Fitting a nanobody to a DUF736 protein from Sphingopyxis

An aspartate, flanked by a proline and a phenylalanine, places a negative charge in an otherwise hydrophobic stretch of loop on a DUF736 domain-containing protein from Sphingopyxis. This protein was the target for a nanobody of 115 residues, altered one substitution at a time. All structures and changes in binding described here were computed predictions, and none was measured.

Target sequence: MIIGTLTGSASHGFSGMIETVAYQAHITLESLPDFGGEDDPDWRILVGNPANEAEIGAGWNRTLAGHPYIEIMIDDPGLPAPLYAHLTQRLPDKRKYSIRWIRGDDGE

Starting nanobody: EVQLVESGGGLVQAGESLRLSCAASGSLSDVAQSGWYRQPPGKQREGVAAIMVSGATDYAESVKGRFAISKANAKNTVYLQMNSLRPEDTAVYYCKVRDGFDDYWGQGTQVTVSS

Predicted structure:
Amino acid sequence: MIIGTLTGSASHGFSGMIETVAYQAHITLESLPDFGGEDDPDWRILVGNPANEAEIGAGWNRTLAGHPYIEIMIDDPGLPAPLYAHLTQRLPDKRKYSIRWIRGDDGE
Amino acid sequence: EVQLVESGGGLVQAGESLRLSCAASGSLSDVAQSGWYRQPPGKQREGVAAIMVSGATDYAESVKGRFAISKANAKNTVYLQMNSLRPEDTAVYYCKVRDGFDDYWGQGTQVTVSS
């Protein structure tokens, strides 16, 4: 299920909207330094304006069958449980990425 | 694809300074991050410093206040200024660039700090 669209790149980060019936927010994915920690996230996920951004989640660079994607987790007090999704490029627009919600054990 | 060449390593005495350079074959203005890593003798490679596309920097605690990372986009070059060097800073230093989802590494340059 597609629950949003982000624009950006793996180099500069991403921003756009999550839009569900219960939740509508502009989010930003910001790249984190890679100091080689196992399972350390590659991304932090922010909501809010630049002056008062709040961290609401994290992301990890993944590959499936040679195709890169970002696994994202959002954990917010307004959610009944952490939200898991995959951020995948939607060609032909290289900057367009879809947020695909992962239900329970549906994820890899 | 980015090719990276480190330079500026050598033998120095404790308390002295060195400046490492990492020349990239392509533009660094749009890469997600550039950084320096080191491998001390008999130890695993560890992160030293990183500079993000935004210009934000981060450092390993052991080098904070002594080392400074910078990037000159006009020269496609990342620098590591290493001050107040200690014998425990002895290592092979590697440049790393993350471009998109891909990581690129240099060949390394030896830094040896004698007491």

Residues are numbered sequentially along each chain, without an antibody numbering scheme. In the starting model, the nanobody used its three binding loops, CDR1 to CDR3, and framework Tyr37. CDR1 met target Ser11, His12 and the loop around Asp34, while CDR2 lay against His12 and the stretch from Ser31 to Phe35. CDR3 paired with target Asp34 and Asp42 and reached a patch around Pro68. Each mutant was compared with the baseline, meaning the best design up to that point.

When A50Y was modelled in CDR2, it came out far behind the baseline. Binder Ala50 had rested against target Phe35, and with tyrosine there the complex could not be placed reliably. The large ring probably did not fit a space that accommodated a methyl group.

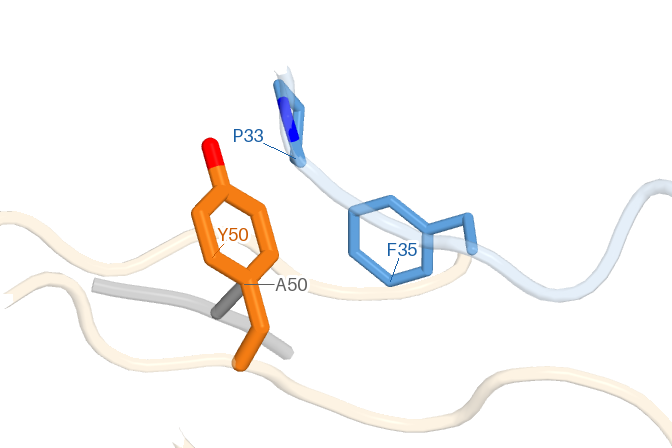
A50Y near target Pro33 and Phe35, with the old side chain in gray, the new one in orange and target residues in blue. Dashes in these pictures mark polar contacts in a single prediction; some don't hold up in repeat predictions, and the text doesn't count them.

Relative to the baseline, the CDR2 mutant V53F was predicted to bind better. Phenylalanine lay against target His12, as valine had, and the backbone of binder Asp30 gained a hydrogen bond to that histidine. A broad aromatic face may have suited the flat imidazole ring better than a short, branched side chain. V53F was carried forward into the baseline.

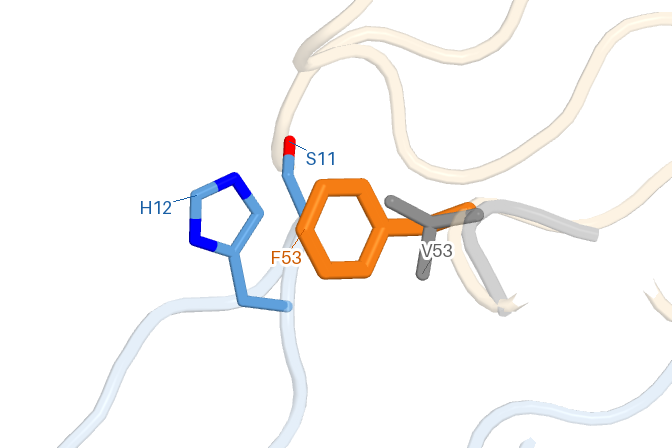
V53F beside target Ser11 and His12.

In the model, R98V in CDR3 rendered the binder far less sticky toward the target. Binder Arg98 had leaned on target Asp34 and formed salt bridges with both Asp34 and Asp42. The mutant gave no dependable bound arrangement, presumably because valine had neither the reach nor the charge to engage those carboxylates.

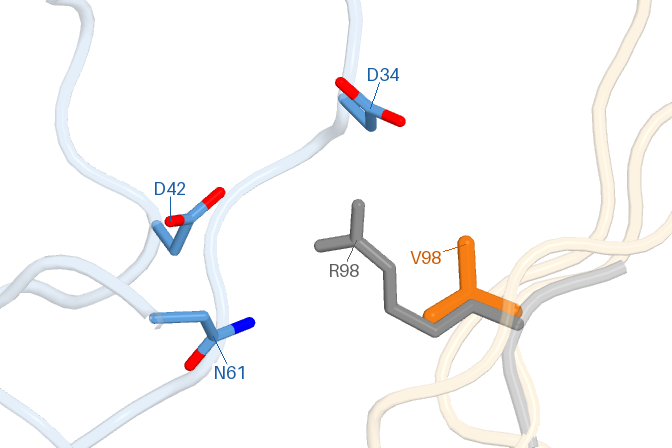
R98V with target Asp34, Asp42 and Asn61.

Carrying D99N in CDR3, the nanobody was predicted to be a weaker binder than the baseline. Binder Asp99 had formed a hydrogen bond with target Ser11, whereas asparagine only grazed it. The two side chains are nearly the same size, which suggested that the charged carboxylate was the better partner for the serine.

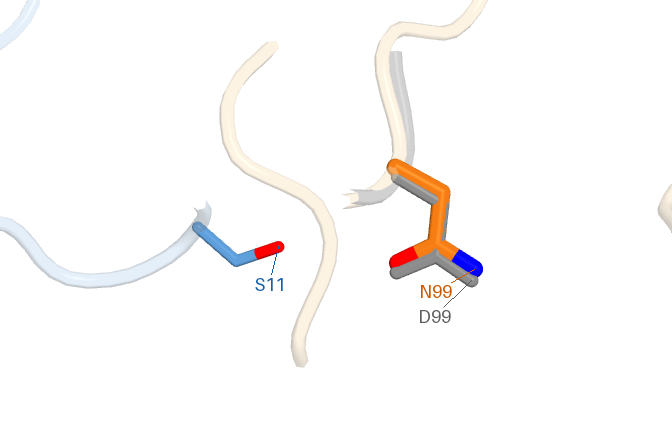
D99N beside target Ser11.

All told, the F101Y mutant was computed to bind the target far more weakly. In CDR3, Phe101 had nestled against target Ala10, Asn61, Pro68 and Ile70, and tyrosine kept the same neighbours. The contacts therefore did not explain the loss, although burying a hydroxyl in this largely nonpolar patch may have been costly.

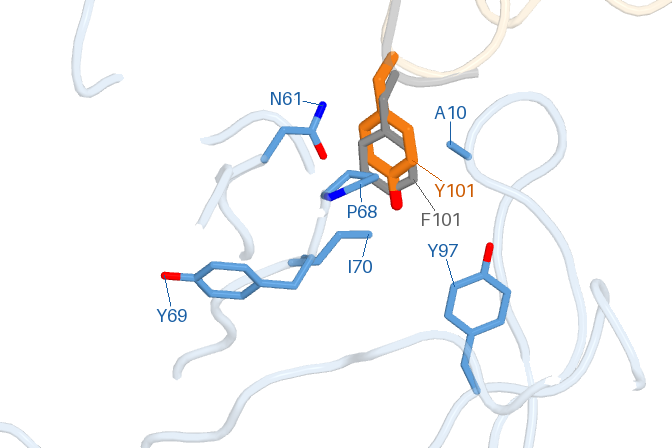
F101Y among target residues including Ala10, Asn61, Pro68 and Ile70.

When F53E was modelled, it came out about level with the baseline. Glutamate kept this CDR2 position's contact with target His12, added a hydrogen bond to it and reached Ser11. Elsewhere, binder Asp30 traded its bond to His12 for one to Ser11, Gly47 gained a backbone hydrogen bond with target Phe35, and binder Ala32 and Gly100 lost their contacts with Ser11. Gains and losses apparently balanced, and Phe53 was retained.

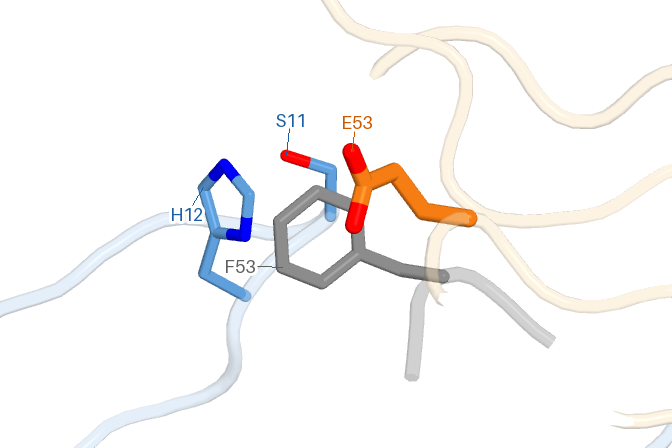
F53E beside target Ser11 and His12.

Relative to the baseline, F53T was predicted to bind far worse. Threonine formed a hydrogen bond with the backbone of target Ser11 but gave up the packing against His12. Binder Asp30 also lost its backbone bond to His12, and binder Met52 its contact with target Leu32. The new polar contact seemed poor compensation for leaving the histidine.

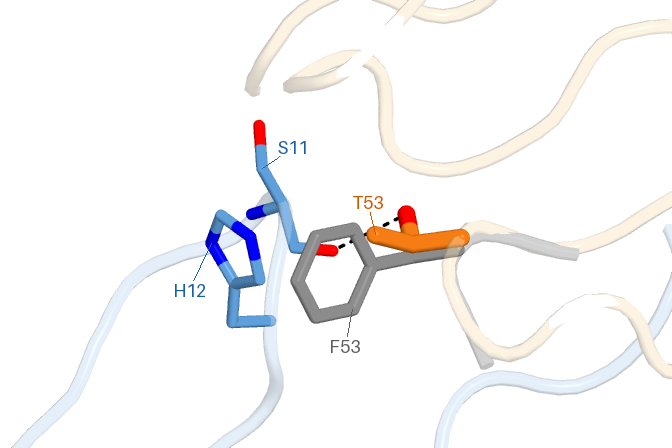
F53T beside target Ser11 and His12.

In the model, K96R in CDR3 made the binder hold the target far less tightly. Arginine preserved the lysine's salt bridge to target Asp34 and also pressed against that residue, while binder Arg98 lost its own packing there. The bulkier guanidinium group may have crowded its neighbour, so that conserving the charge was not enough.

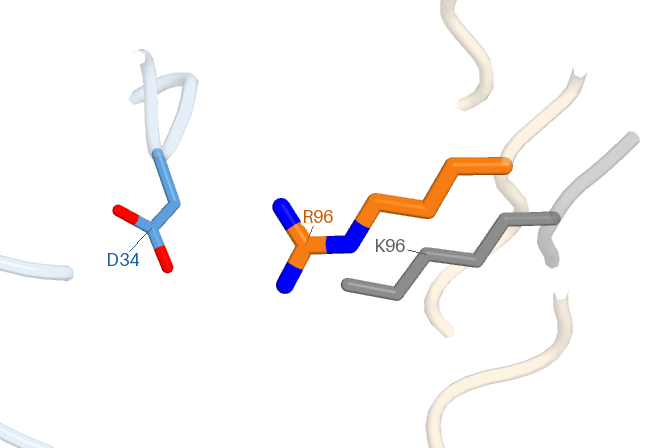
K96R beside target Asp34.

Carrying F53L, the nanobody was expected to be a weaker binder than the baseline. Leucine still lay against target His12, but the backbone hydrogen bond from binder Asp30 to that residue disappeared. Hydrophobic bulk alone seemed insufficient, since leucine offered neither the flat ring of phenylalanine nor the hydrogen bonding of glutamate.

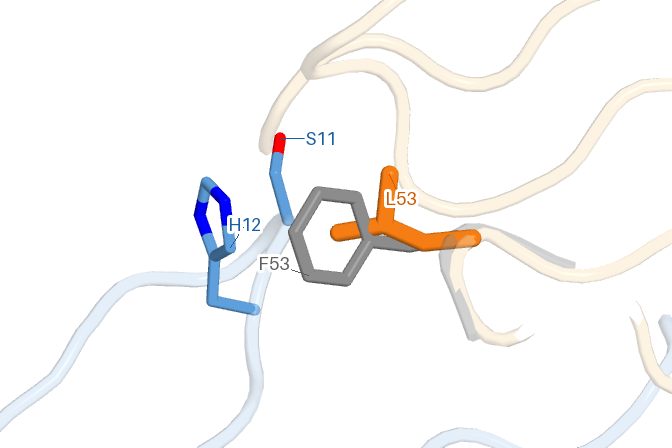
F53L beside target Ser11 and His12.

Overall, the CDR2 mutant M52T was computed to bind far more weakly. Methionine had stretched across target Ser31, Leu32 and Pro33, and the shorter threonine no longer reached Ser31. Binder Ala50 shifted from target Phe35 to Pro33, and binder Asp30 lost its backbone bond to His12, suggesting that the nanobody had settled differently on the site.

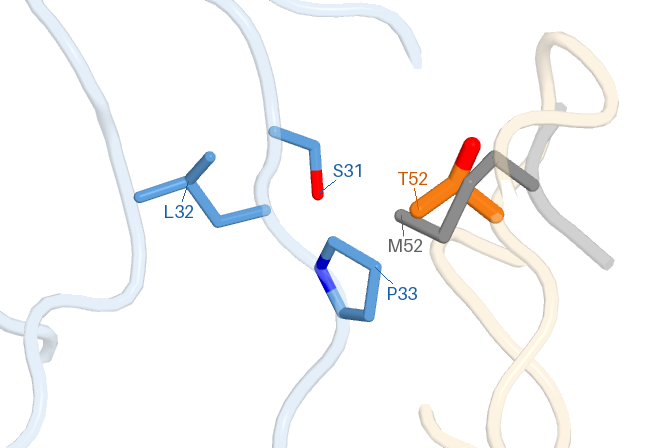
M52T with target Ser31, Leu32 and Pro33.

When K96E was modelled, it fell far behind the baseline. Binder Lys96 had formed a salt bridge with target Asp34, and no trustworthy complex emerged once its charge was reversed. Repulsion was the likely cause, particularly as binder Asp103 already held a negative charge close to the same aspartate.

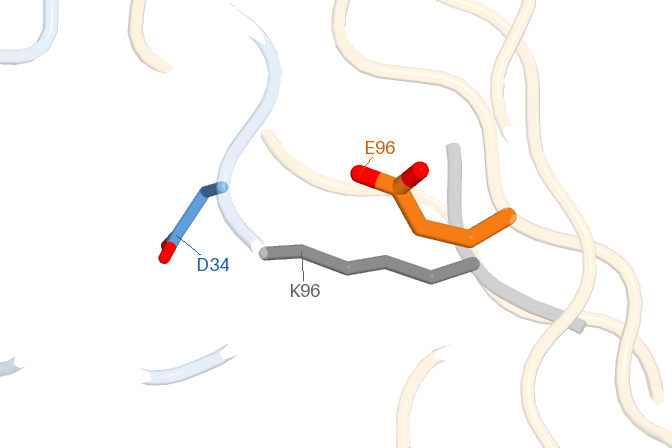
K96E beside target Asp34.

Compared with the baseline, D99Q was predicted to bind worse. Glutamine merely brushed target Ser11, where aspartate had made a hydrogen bond, and binder Asp30 lost its backbone bond to target His12. Amides of two different lengths had now fallen short, strengthening the inference that the carboxylate mattered at this CDR3 position.

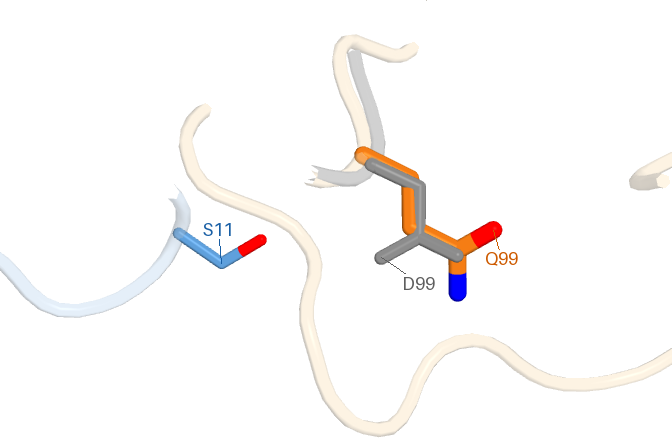
D99Q beside target Ser11.

In the model, D58Y in CDR2 rendered the binder stickier toward the target. Both side chains lay against target Pro33 and Phe35, so the gain did not come from new partners. An aromatic ring probably matched those nonpolar rings better than a carboxylate, which is costly to withdraw from water. D58Y joined V53F in the baseline.

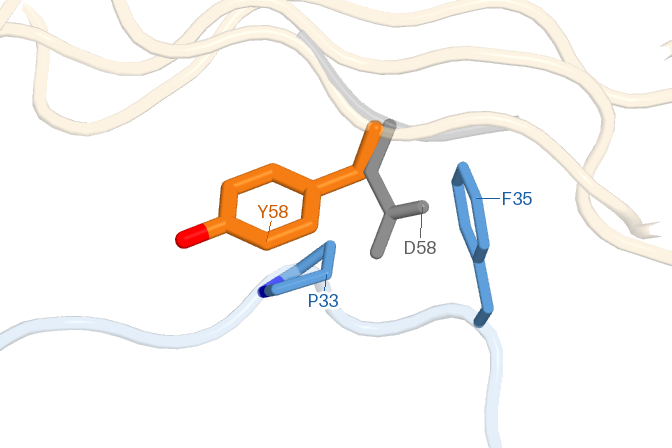
D58Y with target Pro33 and Phe35.

Carrying Y59N, the nanobody was predicted to bind much as the baseline did. Tyrosine and asparagine each made only glancing contact with target Phe35, so this CDR2 side chain appeared to lie at the margin of the interface. The substitution was not carried forward.

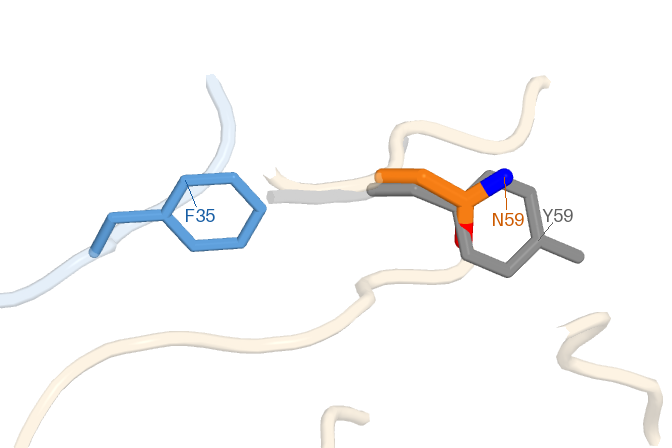
Y59N near target Phe35.

All told, the M52Y mutant was computed to bind far more weakly. Tyrosine still touched target Ser31 and Pro33, but replaced the packing against Leu32 with a hydrogen bond to its backbone. Binder Asp30 moved its backbone bond from target His12 to Ser11, Phe53 gained contact with that serine, and Gly100 lost its bond to it. Together with M52T, this suggested a need for methionine's long, slender, flexible chain.

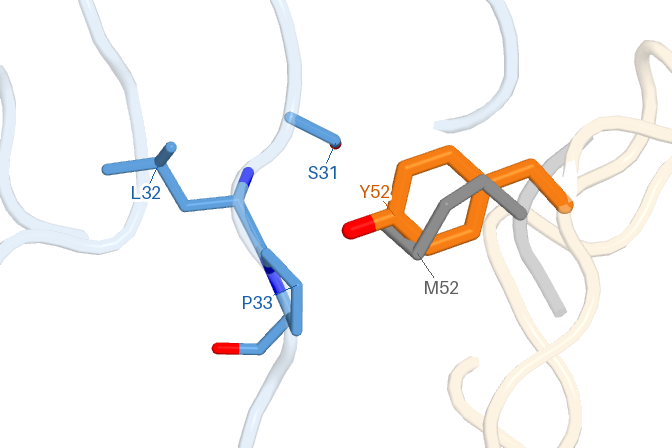
M52Y with target Ser31, Leu32 and Pro33.

When V31N was modelled in CDR1, it came out far behind the baseline. Valine had scarcely reached target Ser11, whereas asparagine lay against Ser11 and His12, forming hydrogen bonds with the serine's backbone and with the histidine. However, binder Asp30 and Phe53 lost their contacts with His12, and binder Ala32 lost its contact with Ser11. The asparagine appeared to displace interactions worth more than its own.

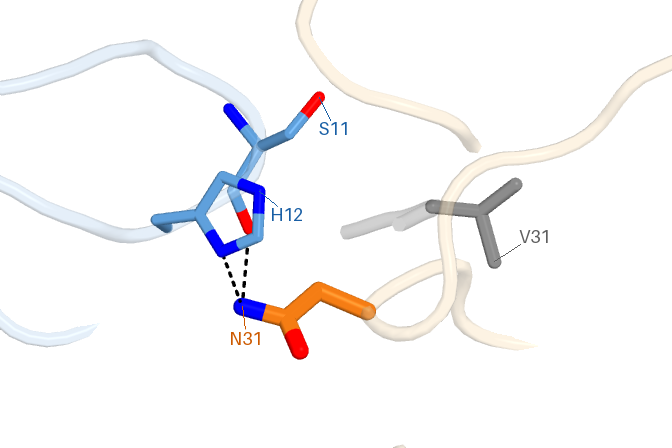
V31N beside target Ser11 and His12.

Relative to the baseline, Y58K was predicted to bind worse. Lysine remained against target Pro33 and Phe35, as tyrosine had. Side chains of either charge had now trailed tyrosine here, consistent with a surface that preferred an uncharged ring.

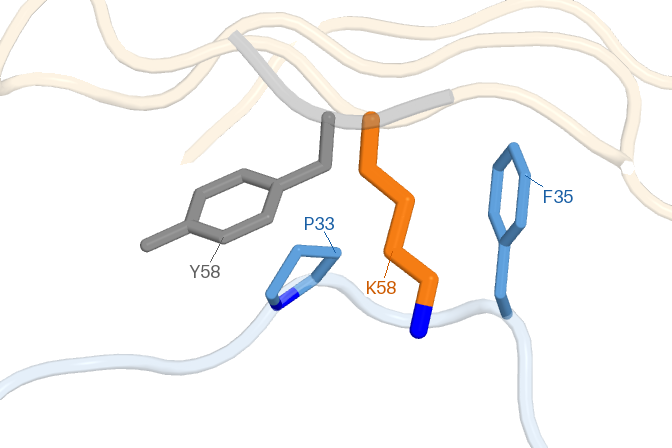
Y58K with target Pro33 and Phe35.

In the model, Y58F left the binder about as sticky toward the target as before. Phenylalanine kept the contacts with target Pro33 and Phe35, implying that the ring supplied the benefit and the hydroxyl added little. Tyr58 was retained.

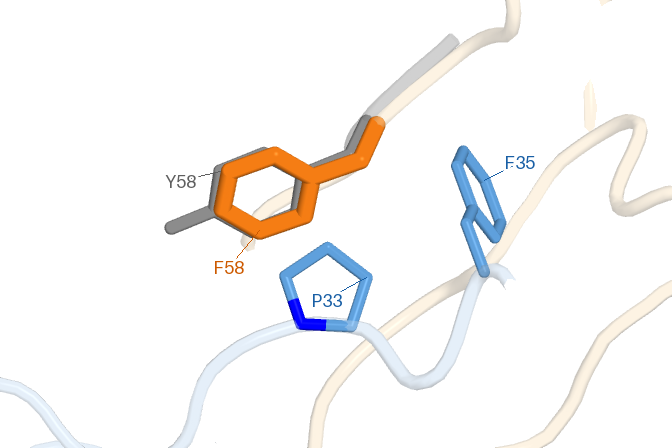
Y58F with target Pro33 and Phe35.

The best design overall carried V53F and D58Y, both in CDR2. It was predicted to bind far better than the starting nanobody, and its interface was modelled with confidence.

Final nanobody: EVQLVESGGGLVQAGESLRLSCAASGSLSDVAQSGWYRQPPGKQREGVAAIMFSGATYYAESVKGRFAISKANAKNTVYLQMNSLRPEDTAVYYCKVRDGFDDYWGQGTQVTVSS

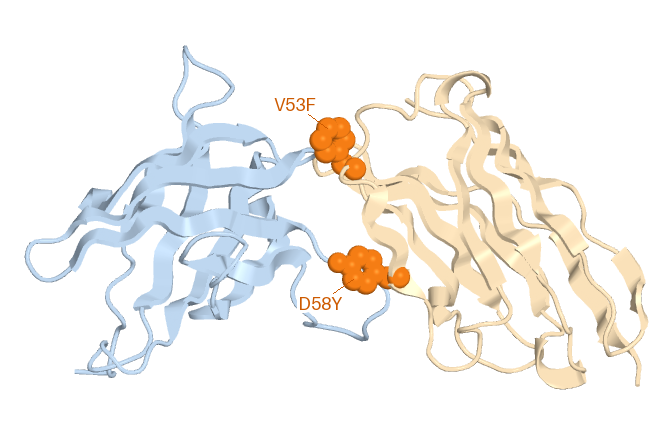
The whole final complex, with the target in pale blue, the binder in pale orange and the V53F and D58Y side chains as orange spheres.

The predictions favored a binder that met the target's acidic residues with well-fitted positive charges: Lys96 against Asp34, and Arg98 between Asp34 and Asp42. Around these, they favored Met52 along target Ser31 to Pro33, a small Ala50 beside Phe35, tyrosine or phenylalanine at position 58 over Pro33 and Phe35, and Phe101 in the patch around Pro68 and Ile70. Target His12 was best served by phenylalanine or glutamate at binder position 53, and target Ser11 by aspartate at position 99. Binder Gln33 and Tyr37 formed hydrogen bonds with the backbone of the Asp34 loop, but neither was varied, so their importance remained untested.

The models disfavored removing the charge at binder positions 98 and 99, reversing it at 96, or placing one at 58. They also disfavored a large ring at 50, threonine or tyrosine at 52, and valine, leucine or threonine at 53. Even arginine at 96 and tyrosine at 101, both conservative substitutions, carried large predicted costs, as did an asparagine at 31 that displaced its neighbours' contacts. Above all, the predictions favored preserving the CDR3 contacts while presenting aromatic rings from CDR2 to the target's own rings at His12, Pro33 and Phe35.